The target is a phage related protein from Bacillota, possibly a single domain of it: MNVLERLKVELSHKDYFTDDEYTMYLTENSLNATDIYDKATMQRNLLLTVIDILGALSNDVDMMRKVEDTTANMSISECAKYLEQRIERIKDKIATLPDPDDTGEDSNVFMLFTSDR

The starting binder is a nanobody of 116 residues: QVQLVESGGGLVRTGGSLRLSCAASGSIDSNNNMKWYRQAPGLQREWIATILANGNVYYASSVEGRFTGSRENEETVYLYLNNLEPEDTAVYYCEVFVKSRKRFYWGQGTQVTVSS

This is the structural model for those sequences.
Amino acid sequence: MNVLERLKVELSHKDYFTDDEYTMYLTENSLNATDIYDKATMQRNLLLTVIDILGALSNDVDMMRKVEDTTANMSISECAKYLEQRIERIKDKIATLPDPDDTGEDSNVFMLFTSDR
Amino acid sequence: QVQLVESGGGLVRTGGSLRLSCAASGSIDSNNNMKWYRQAPGLQREWIATILANGNVYYASSVEGRFTGSRENEETVYLYLNNLEPEDTAVYYCEVFVKSRKRFYWGQGTQVTVSS
Repeated sequence: MNVLERLKVELSHKDYFTDDEYTMYLTENSLNATDIYDKATMQRNLLLTVIDILGALSNDVDMMRKVEDTTANMSISECAKYLEQRIERIKDKIATLPDPDDTGEDSNVFMLFTSDR
Repeated sequence: QVQLVESGGGLVRTGGSLRLSCAASGSIDSNNNMKWYRQAPGLQREWIATILANGNVYYASSVEGRFTGSRENEETVYLYLNNLEPEDTAVYYCEVFVKSRKRFYWGQGTQVTVSS
């Protein structure tokens, strides 16, 4: 499946944005929508794209209504909490993945995200 | 490089108030969302508030009505802590995502201690 199709799977096939808008988010995260998805090399950037999309849903009341419609009977405040919980789980997953741009100079980042210890 | 610095923590009594500040330096996005978290010893980090680029703020239910977030500019946000309880004792962190680096950044945190 291509990268755009894979992104839609991660979003449970919800119609939050158009394909052109999804392609924009993918491009901002160094992914090409028409490429064949390769988990080993693309998963980190795909998950960052999901975070961008979820963040965009939280930035606007009209966008939050789309989340409310898909999560049924949630208030706007409950939708915001739901989105933050989803984002936090994705950040935890990203922390387990190789970071190809890891220079070691951003050293205070990883231990705070794991929350144990 | 990107750095965040939290400040304004301290020791207060139950019912007290504090103002926390978060200042980012380095290249961050002008249209960013800054988030406040806290972590008490032996507990998982807890999301507290998200301060959007447009200044709108969403809160965790545990602090809604007591805490107020605000944005001064693209690099600086505040968290006003009111009616503090001993359960609010934690290190408070701010966080930003930097798209050019594809990374989340946290500061060193600021300790808030609420005595009974």

The site is largely helical. One stretch of the target presents the charged Lys81, Glu84, Glu88, Lys91 and Asp92, and another presents Leu48, Ser58 and Asn59, while Glu28 and a loop carrying Asp99 also take part. The binder meets them with framework residues and its three variable loops, CDR1 to CDR3. Numbering is sequential along each chain and follows no antibody scheme.

All structures, and all judgments of whether binding rises, falls or holds, are computed rather than measured. Each mutant is made from the running best, initially the starting binder, and compared with it.

## Mutant 1

Problem. Binder Thr50 in CDR2 hydrogen-bonds to target Glu84, and Phe97 in CDR3 packs against target Leu48. Is the interaction likely to be reinforced by T50I/F97I?

Solution. No, it is predicted to stay about the same, and neither replacement is kept. Ile50 rests against Glu84 without the hydrogen bond, and Ile97 finds no steady partner. Binder Lys35 gains a salt bridge to target Glu88, which may help offset the losses.

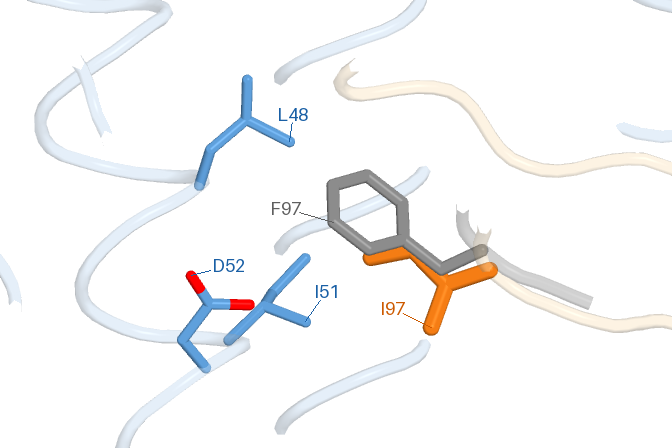
F97I beside target Leu48, Ile51 and Asp52, with the old side chain gray, the new one orange and target residues blue. Throughout, dashed lines are the polar contacts of just the one model drawn; a bond that most other predictions lack is treated as absent in the text.

## Mutant 2

Problem. Binder Thr50 bonds to target Glu84, while Tyr105 in CDR3 only grazes target Val109. Could T50L/Y105A cost the binder some of its grip?

Solution. Yes, the predicted grip loosens, and the mutant is dropped. No reliable pose emerges, so its contacts are unknown. Leucine cannot bond to Glu84, but neither could isoleucine, so that loss alone is a poor explanation.

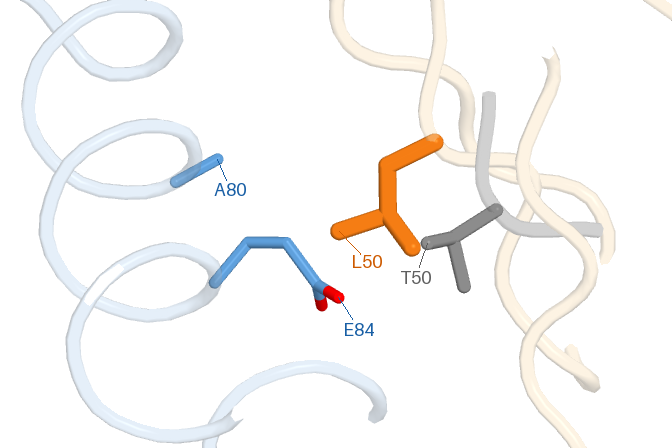
T50L with target Ala80 and Glu84.

## Mutant 3

Problem. Binder Phe97 lies against target Leu48, and Tyr105 brushes target Val109. Does F97L/Y105R show enhanced affinity over the running best?

Solution. No, predicted affinity is diminished, the pose is uncertain, and the starting binder stays. Both weakened mutants so far remove Tyr105, which might support the binder's own loop, though neither isolates it.

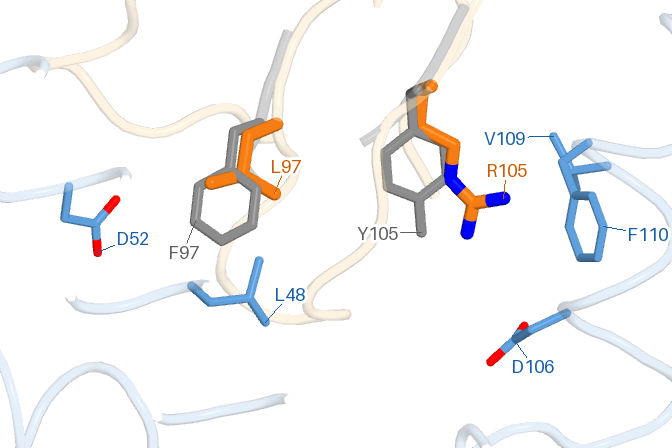
Y105R and F97L with target Leu48, Asp52, Asp106, Val109 and Phe110.

## Mutant 4

Problem. In CDR2, binder Leu52 packs against target Ser58 and Asn59, and Tyr58 against target Ala80. Give a verdict on L52Q/Y58H: tighter, looser, or same binding?

Solution. Tighter, by prediction, and this becomes the running best. Gln52 hydrogen-bonds to Asn59, while His58 bonds to the backbone of Ser58 and still touches Ala80. Binder Lys35 also gains a salt bridge to target Glu88, and Ser61 a hydrogen bond to target Lys81. The polar Ser58 and Asn59 patch plausibly welcomes bonding partners.

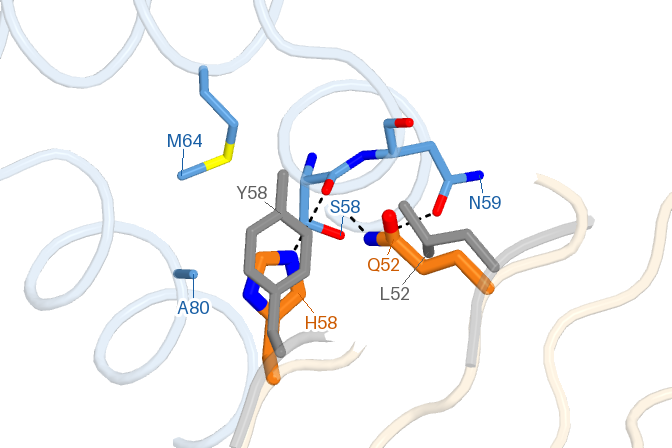
Y58H and L52Q with target Ser58, Asn59, Met64 and Ala80.

## Mutant 5

Problem. Binder Lys35 in CDR1 bridges to target Glu84 and Glu88, close to the like charge of target Lys91. Tyr59 in CDR2 and Arg101 in CDR3 just reach target Lys81 and Asp101, respectively. Is K35T/Y59P/R101G likely to reinforce the interaction?

Solution. No, it is likely undermined severely, with no dependable pose, and is discarded. Threonine cannot supply either salt bridge, and proline and glycine may also disturb the binder's backbone.

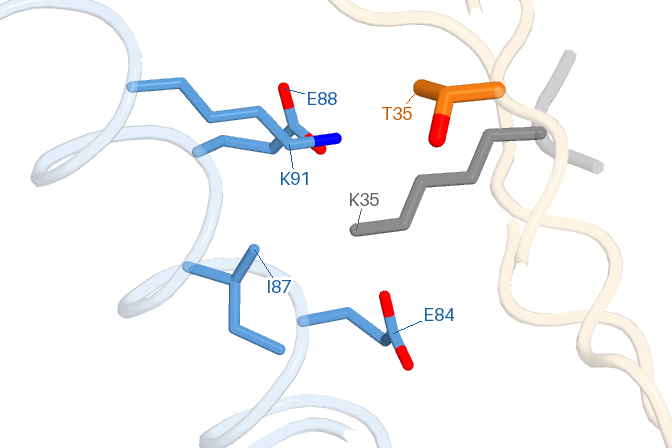
K35T with target Glu84, Ile87, Glu88 and Lys91.

## Mutant 6

Problem. In CDR3, binder Glu95 pairs with target Lys91. Lys102 packs against target Asn29 and Leu48, bonds to Ser30 and makes a backbone hydrogen bond with Arg44. Arg103 bridges to target Asp99 and contacts Asp101 and Asp102. Could E95D/K102D/R103N weaken the grip?

Solution. Yes, the predicted grip loosens greatly, no pose is trustworthy, and nothing is kept. Removing two positive charges and adding a negative one probably suits these acidic surroundings poorly.

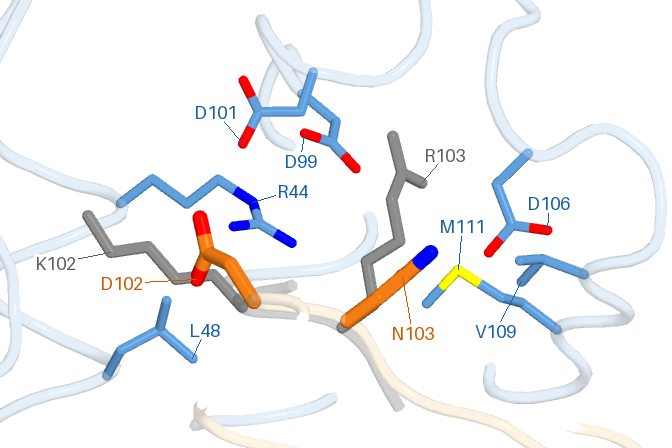
K102D and R103N laid onto the earlier design's pose, with target Arg44, Leu48, Asp99 and Asp101.

## Mutant 7

Problem. Binder Thr50 touches and hydrogen-bonds to target Glu84, and Phe97 rests on target Leu48. Does T50K/F97Y show enhanced affinity?

Solution. Yes, predicted affinity is enhanced, making this the running best. Lys50 forms a salt bridge with Glu84 and hydrogen bonds with target Ser58 and Asn59. Tyr97 preserves the Leu48 contact, and binder Lys99 gains a bridge to target Asp52. Lysine's reach and charge offer a likely explanation, although tyrosine may share the credit.

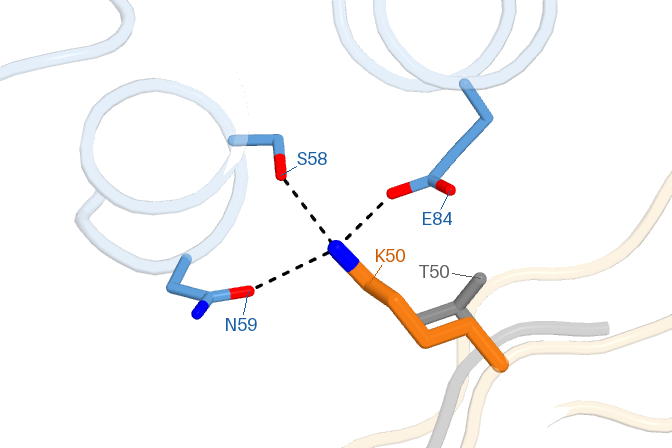
T50K with target Ser58, Asn59 and Glu84.

## Mutant 8

Problem. Binder Asn33 in CDR1 now scarcely meets target Asn59. In CDR3, Tyr97 and Phe104 both pack against target Leu48, and Phe104 also against Lys91. Is binding tighter, looser or the same with N33H/Y97N/F104H?

Solution. Far looser, as computed, so the running best stands. The pose is unresolved, but two smaller, more polar side chains would probably cover the hydrophobic Leu48 less well.

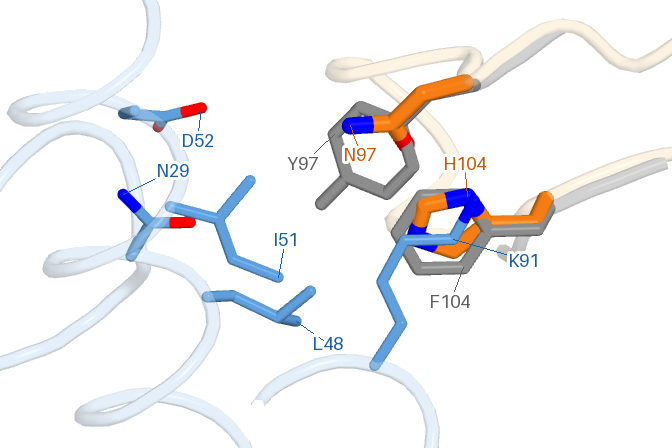
F104H and Y97N laid onto the earlier design's pose, with target Asn29, Leu48, Ile51, Asp52 and Lys91.

## Mutant 9

Problem. Binder Gln52 bonds to target Asn59, Tyr59 grazes target Lys81, and Phe104 sits against target Leu48 and Lys91. Is the interaction likely to be reinforced by Q52L/Y59W/F104L?

Solution. No, it is likely much undermined, and the mutant, which has no convincing pose, is set aside. The starting binder accommodated Leu52, so suspicion falls more on the bulkier Trp59 or the loss of the ring at 104.

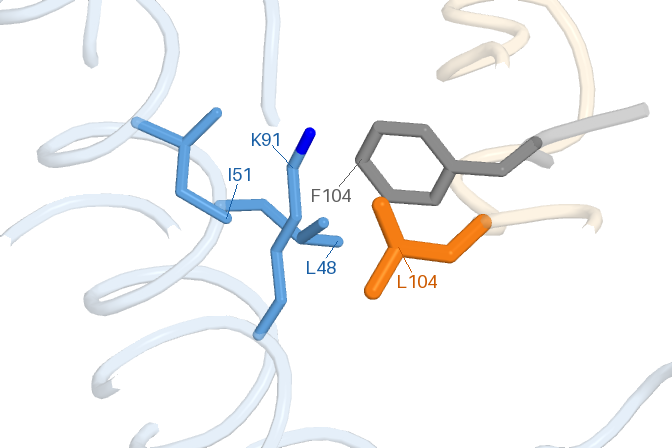
F104L with target Leu48, Ile51 and Lys91.

## Mutant 10

Problem. Binder Asn33 lightly touches target Asn59, while Glu95 bridges to target Lys91 and Phe104 packs against Lys91 and Leu48. Could N33S/E95Y/F104W cost some grip?

Solution. Yes, the modelled grip loosens sharply, leaving no clear pose, and the replacements are dropped. Tyrosine removes the charge facing Lys91, and two enlarged side chains may crowd that spot.

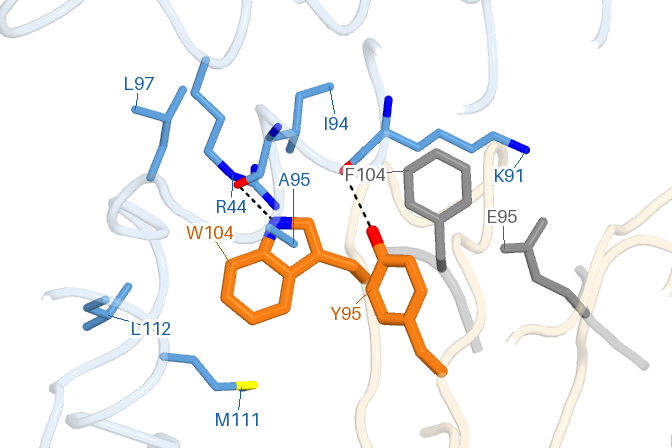
F104W and E95Y with target Arg44, Lys91, Ile94 and Ala95.

## Mutant 11

Problem. Binder Lys50 links target Ser58, Asn59 and Glu84. Glu95 pairs with target Lys91, and Arg103 with target Asp99. Does K50R/E95D/R103K improve on the running best's affinity?

Solution. No, predicted affinity is diminished, and the mutant is not kept. All three salt bridges survive, but the pose shifts. Asp95 sits near the like charge of target Glu88, binder Lys35 loses its bridge to Glu88, and Ser61 loses its bond to target Lys81. Side-chain length and shape seem to matter even when charge is conserved.

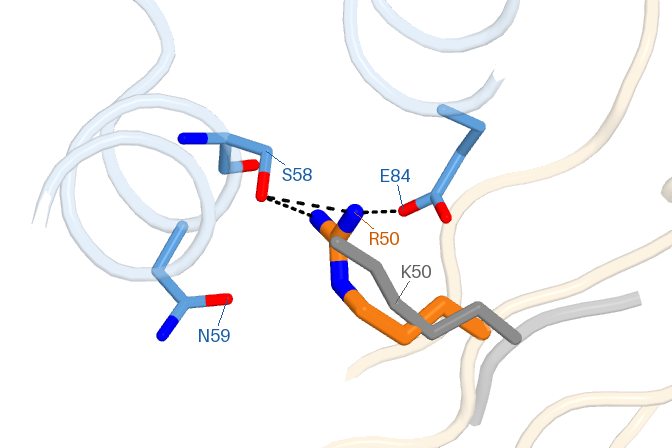
K50R with target Ser58, Asn59 and Glu84.

## Mutant 12

Problem. Binder Lys35 and Lys50 both bridge to target Glu84, and Lys35 also to Glu88. Lys102 contacts target Asn29, Ser30, Arg44, Asn45 and Leu48. Give a verdict on K35L/K50M/K102I: tighter, looser, or same?

Solution. Much looser in the prediction, with no credible pose, so the lysines stay. Hydrophobic replacements would leave the two glutamates without these charged partners, a likely source of the loss.

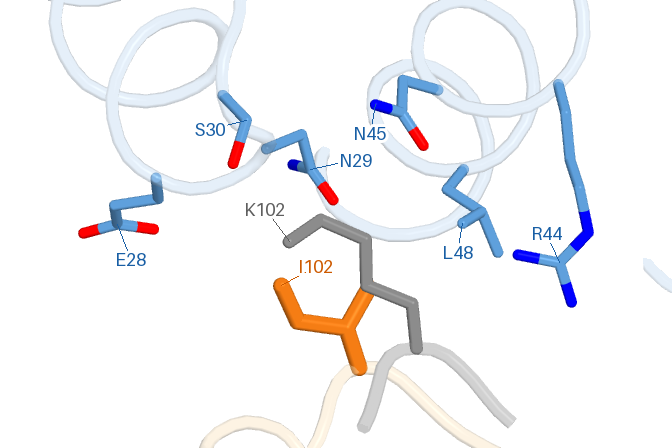
K102I laid onto the earlier design's pose, with target Asn29, Ser30, Arg44, Asn45 and Leu48.

## Mutant 13

Problem. Binder His58 now only skims target Ser58 and Ala80, while Phe104 packs against target Leu48 and Lys91. Is H58Y/F104K likely to reinforce the interaction?

Solution. No, it is likely badly undermined, lacks a reliable pose and is rejected. Tyr58 was present at the start, so Lys104 is the stronger suspect: it would put a positive charge beside a leucine and another lysine.

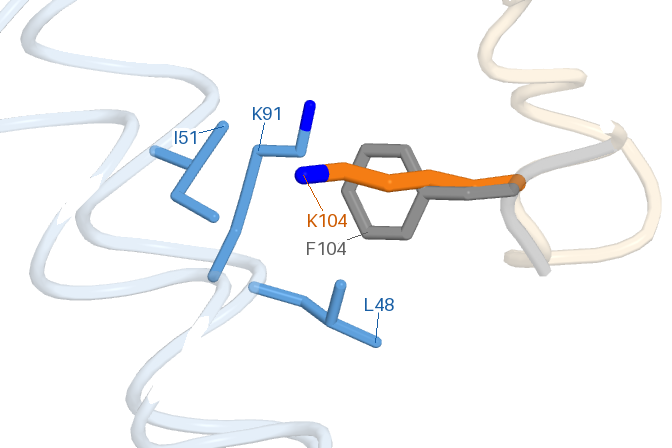
F104K laid onto the earlier design's pose, with target Leu48, Ile51 and Lys91.

## Mutant 14

Problem. Binder Asn33 grazes target Asn59, and Lys99 in CDR3 bridges to target Glu28 and Asp52. Could N33D/K99G cost the binder some grip?

Solution. Yes, the predicted grip loosens drastically, the pose is in doubt, and the running best is unchanged. Glycine gives up both salt bridges and may make the loop floppier.

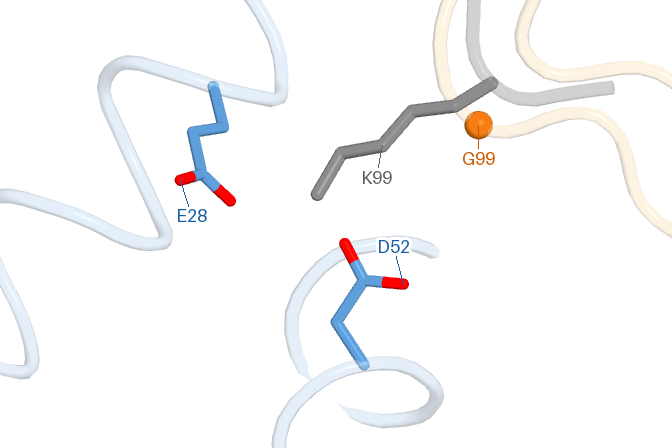
K99G laid onto the earlier design's pose, with target Glu28 and Asp52.

## Mutant 15

Problem. Binder Arg103 pairs with target Asp99, and Phe104 lies against target Leu48 and Lys91. Does R103P/F104Y show enhanced affinity?

Solution. No, predicted affinity is greatly diminished, with no settled pose, and neither replacement is kept. Proline removes the charge and constrains the backbone, so the added hydroxyl at 104 cannot be judged separately.

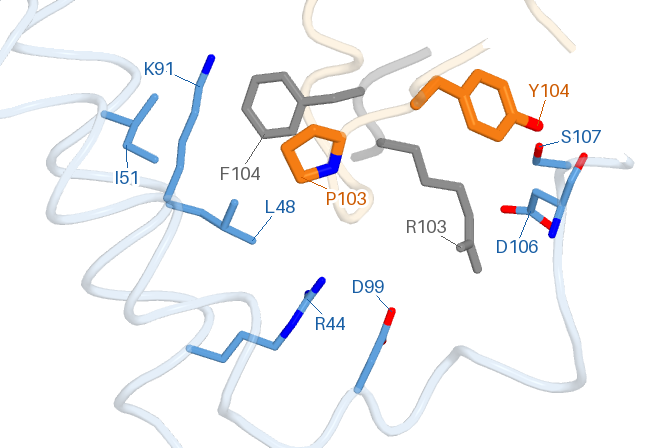
F104Y and R103P with target Arg44, Leu48, Ile51, Lys91 and Asp99.

## Mutant 16

Problem. Binder Asn33 makes only glancing contact with target Asn59, as does His58 with target Ser58 and Ala80. Lys102 touches target Asn29, Ser30, Asn45 and Leu48, and has a backbone hydrogen bond with Arg44. Is binding tighter, looser or the same with N33D/H58L/K102S?

Solution. Tighter, by prediction, and this becomes the running best. Asp33 hydrogen-bonds to Asn59, though binder Gln52 loses its own bond there. Leu58 packs against target Ala80, Lys81 and Glu84, probably favoring their nonpolar carbons. Ser102 retains only the backbone bond, suggesting that the lysine side chain is dispensable here. With N33D accommodated, K99G looks the likelier cause of mutant 14's loss.

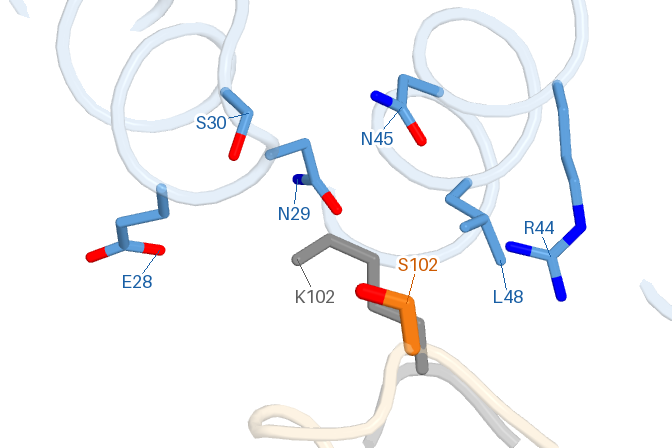
K102S with target Glu28, Asn29, Ser30, Arg44, Asn45 and Leu48.

## What this target wants

The best design overall is mutant 16, which carries N33D/T50K/L52Q/Y58L/F97Y/K102S relative to the start: QVQLVESGGGLVRTGGSLRLSCAASGSIDSNNDMKWYRQAPGLQREWIAKIQANGNVLYASSVEGRFTGSRENEETVYLYLNNLEPEDTAVYYCEVYVKSRSRFYWGQGTQVTVSS

It is predicted to bind far better than the starting binder, although its modelled interface is only moderately certain.

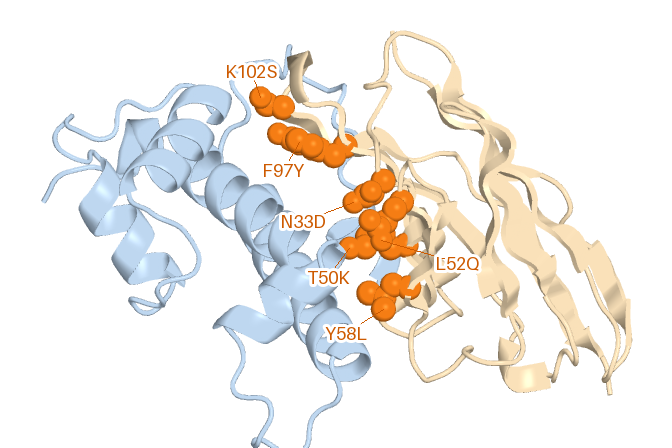
The final complex, with the target pale blue, the binder pale orange and side chains that differ from the start as orange spheres.

Every mutant combines replacements, so preferences at single positions are inferences. The predictions chiefly favor matched charges. Binder Lys35 and Lys50 serve target Glu84, with Lys35 also reaching Glu88. Binder Lys99 serves Glu28 and Asp52, Arg103 serves Asp99, and Glu95 pairs with target Lys91. In the unaltered framework, Tyr37 and Arg45 engage target Glu88, and Trp47 packs against Glu84 and Glu88.

Around target Ser58 and Asn59, the predictions favor polar side chains at binder positions 33, 50 and 52. They also favor leucine at 58 against target Ala80, and Tyr97 and Phe104 over target Leu48. Position 102 can be as small as serine.

They weigh against stripping the paired charges or assuming that a similar charged residue will fit equally well. Replacing Phe104 also looks risky, since every mutant that does so is predicted to bind far more weakly.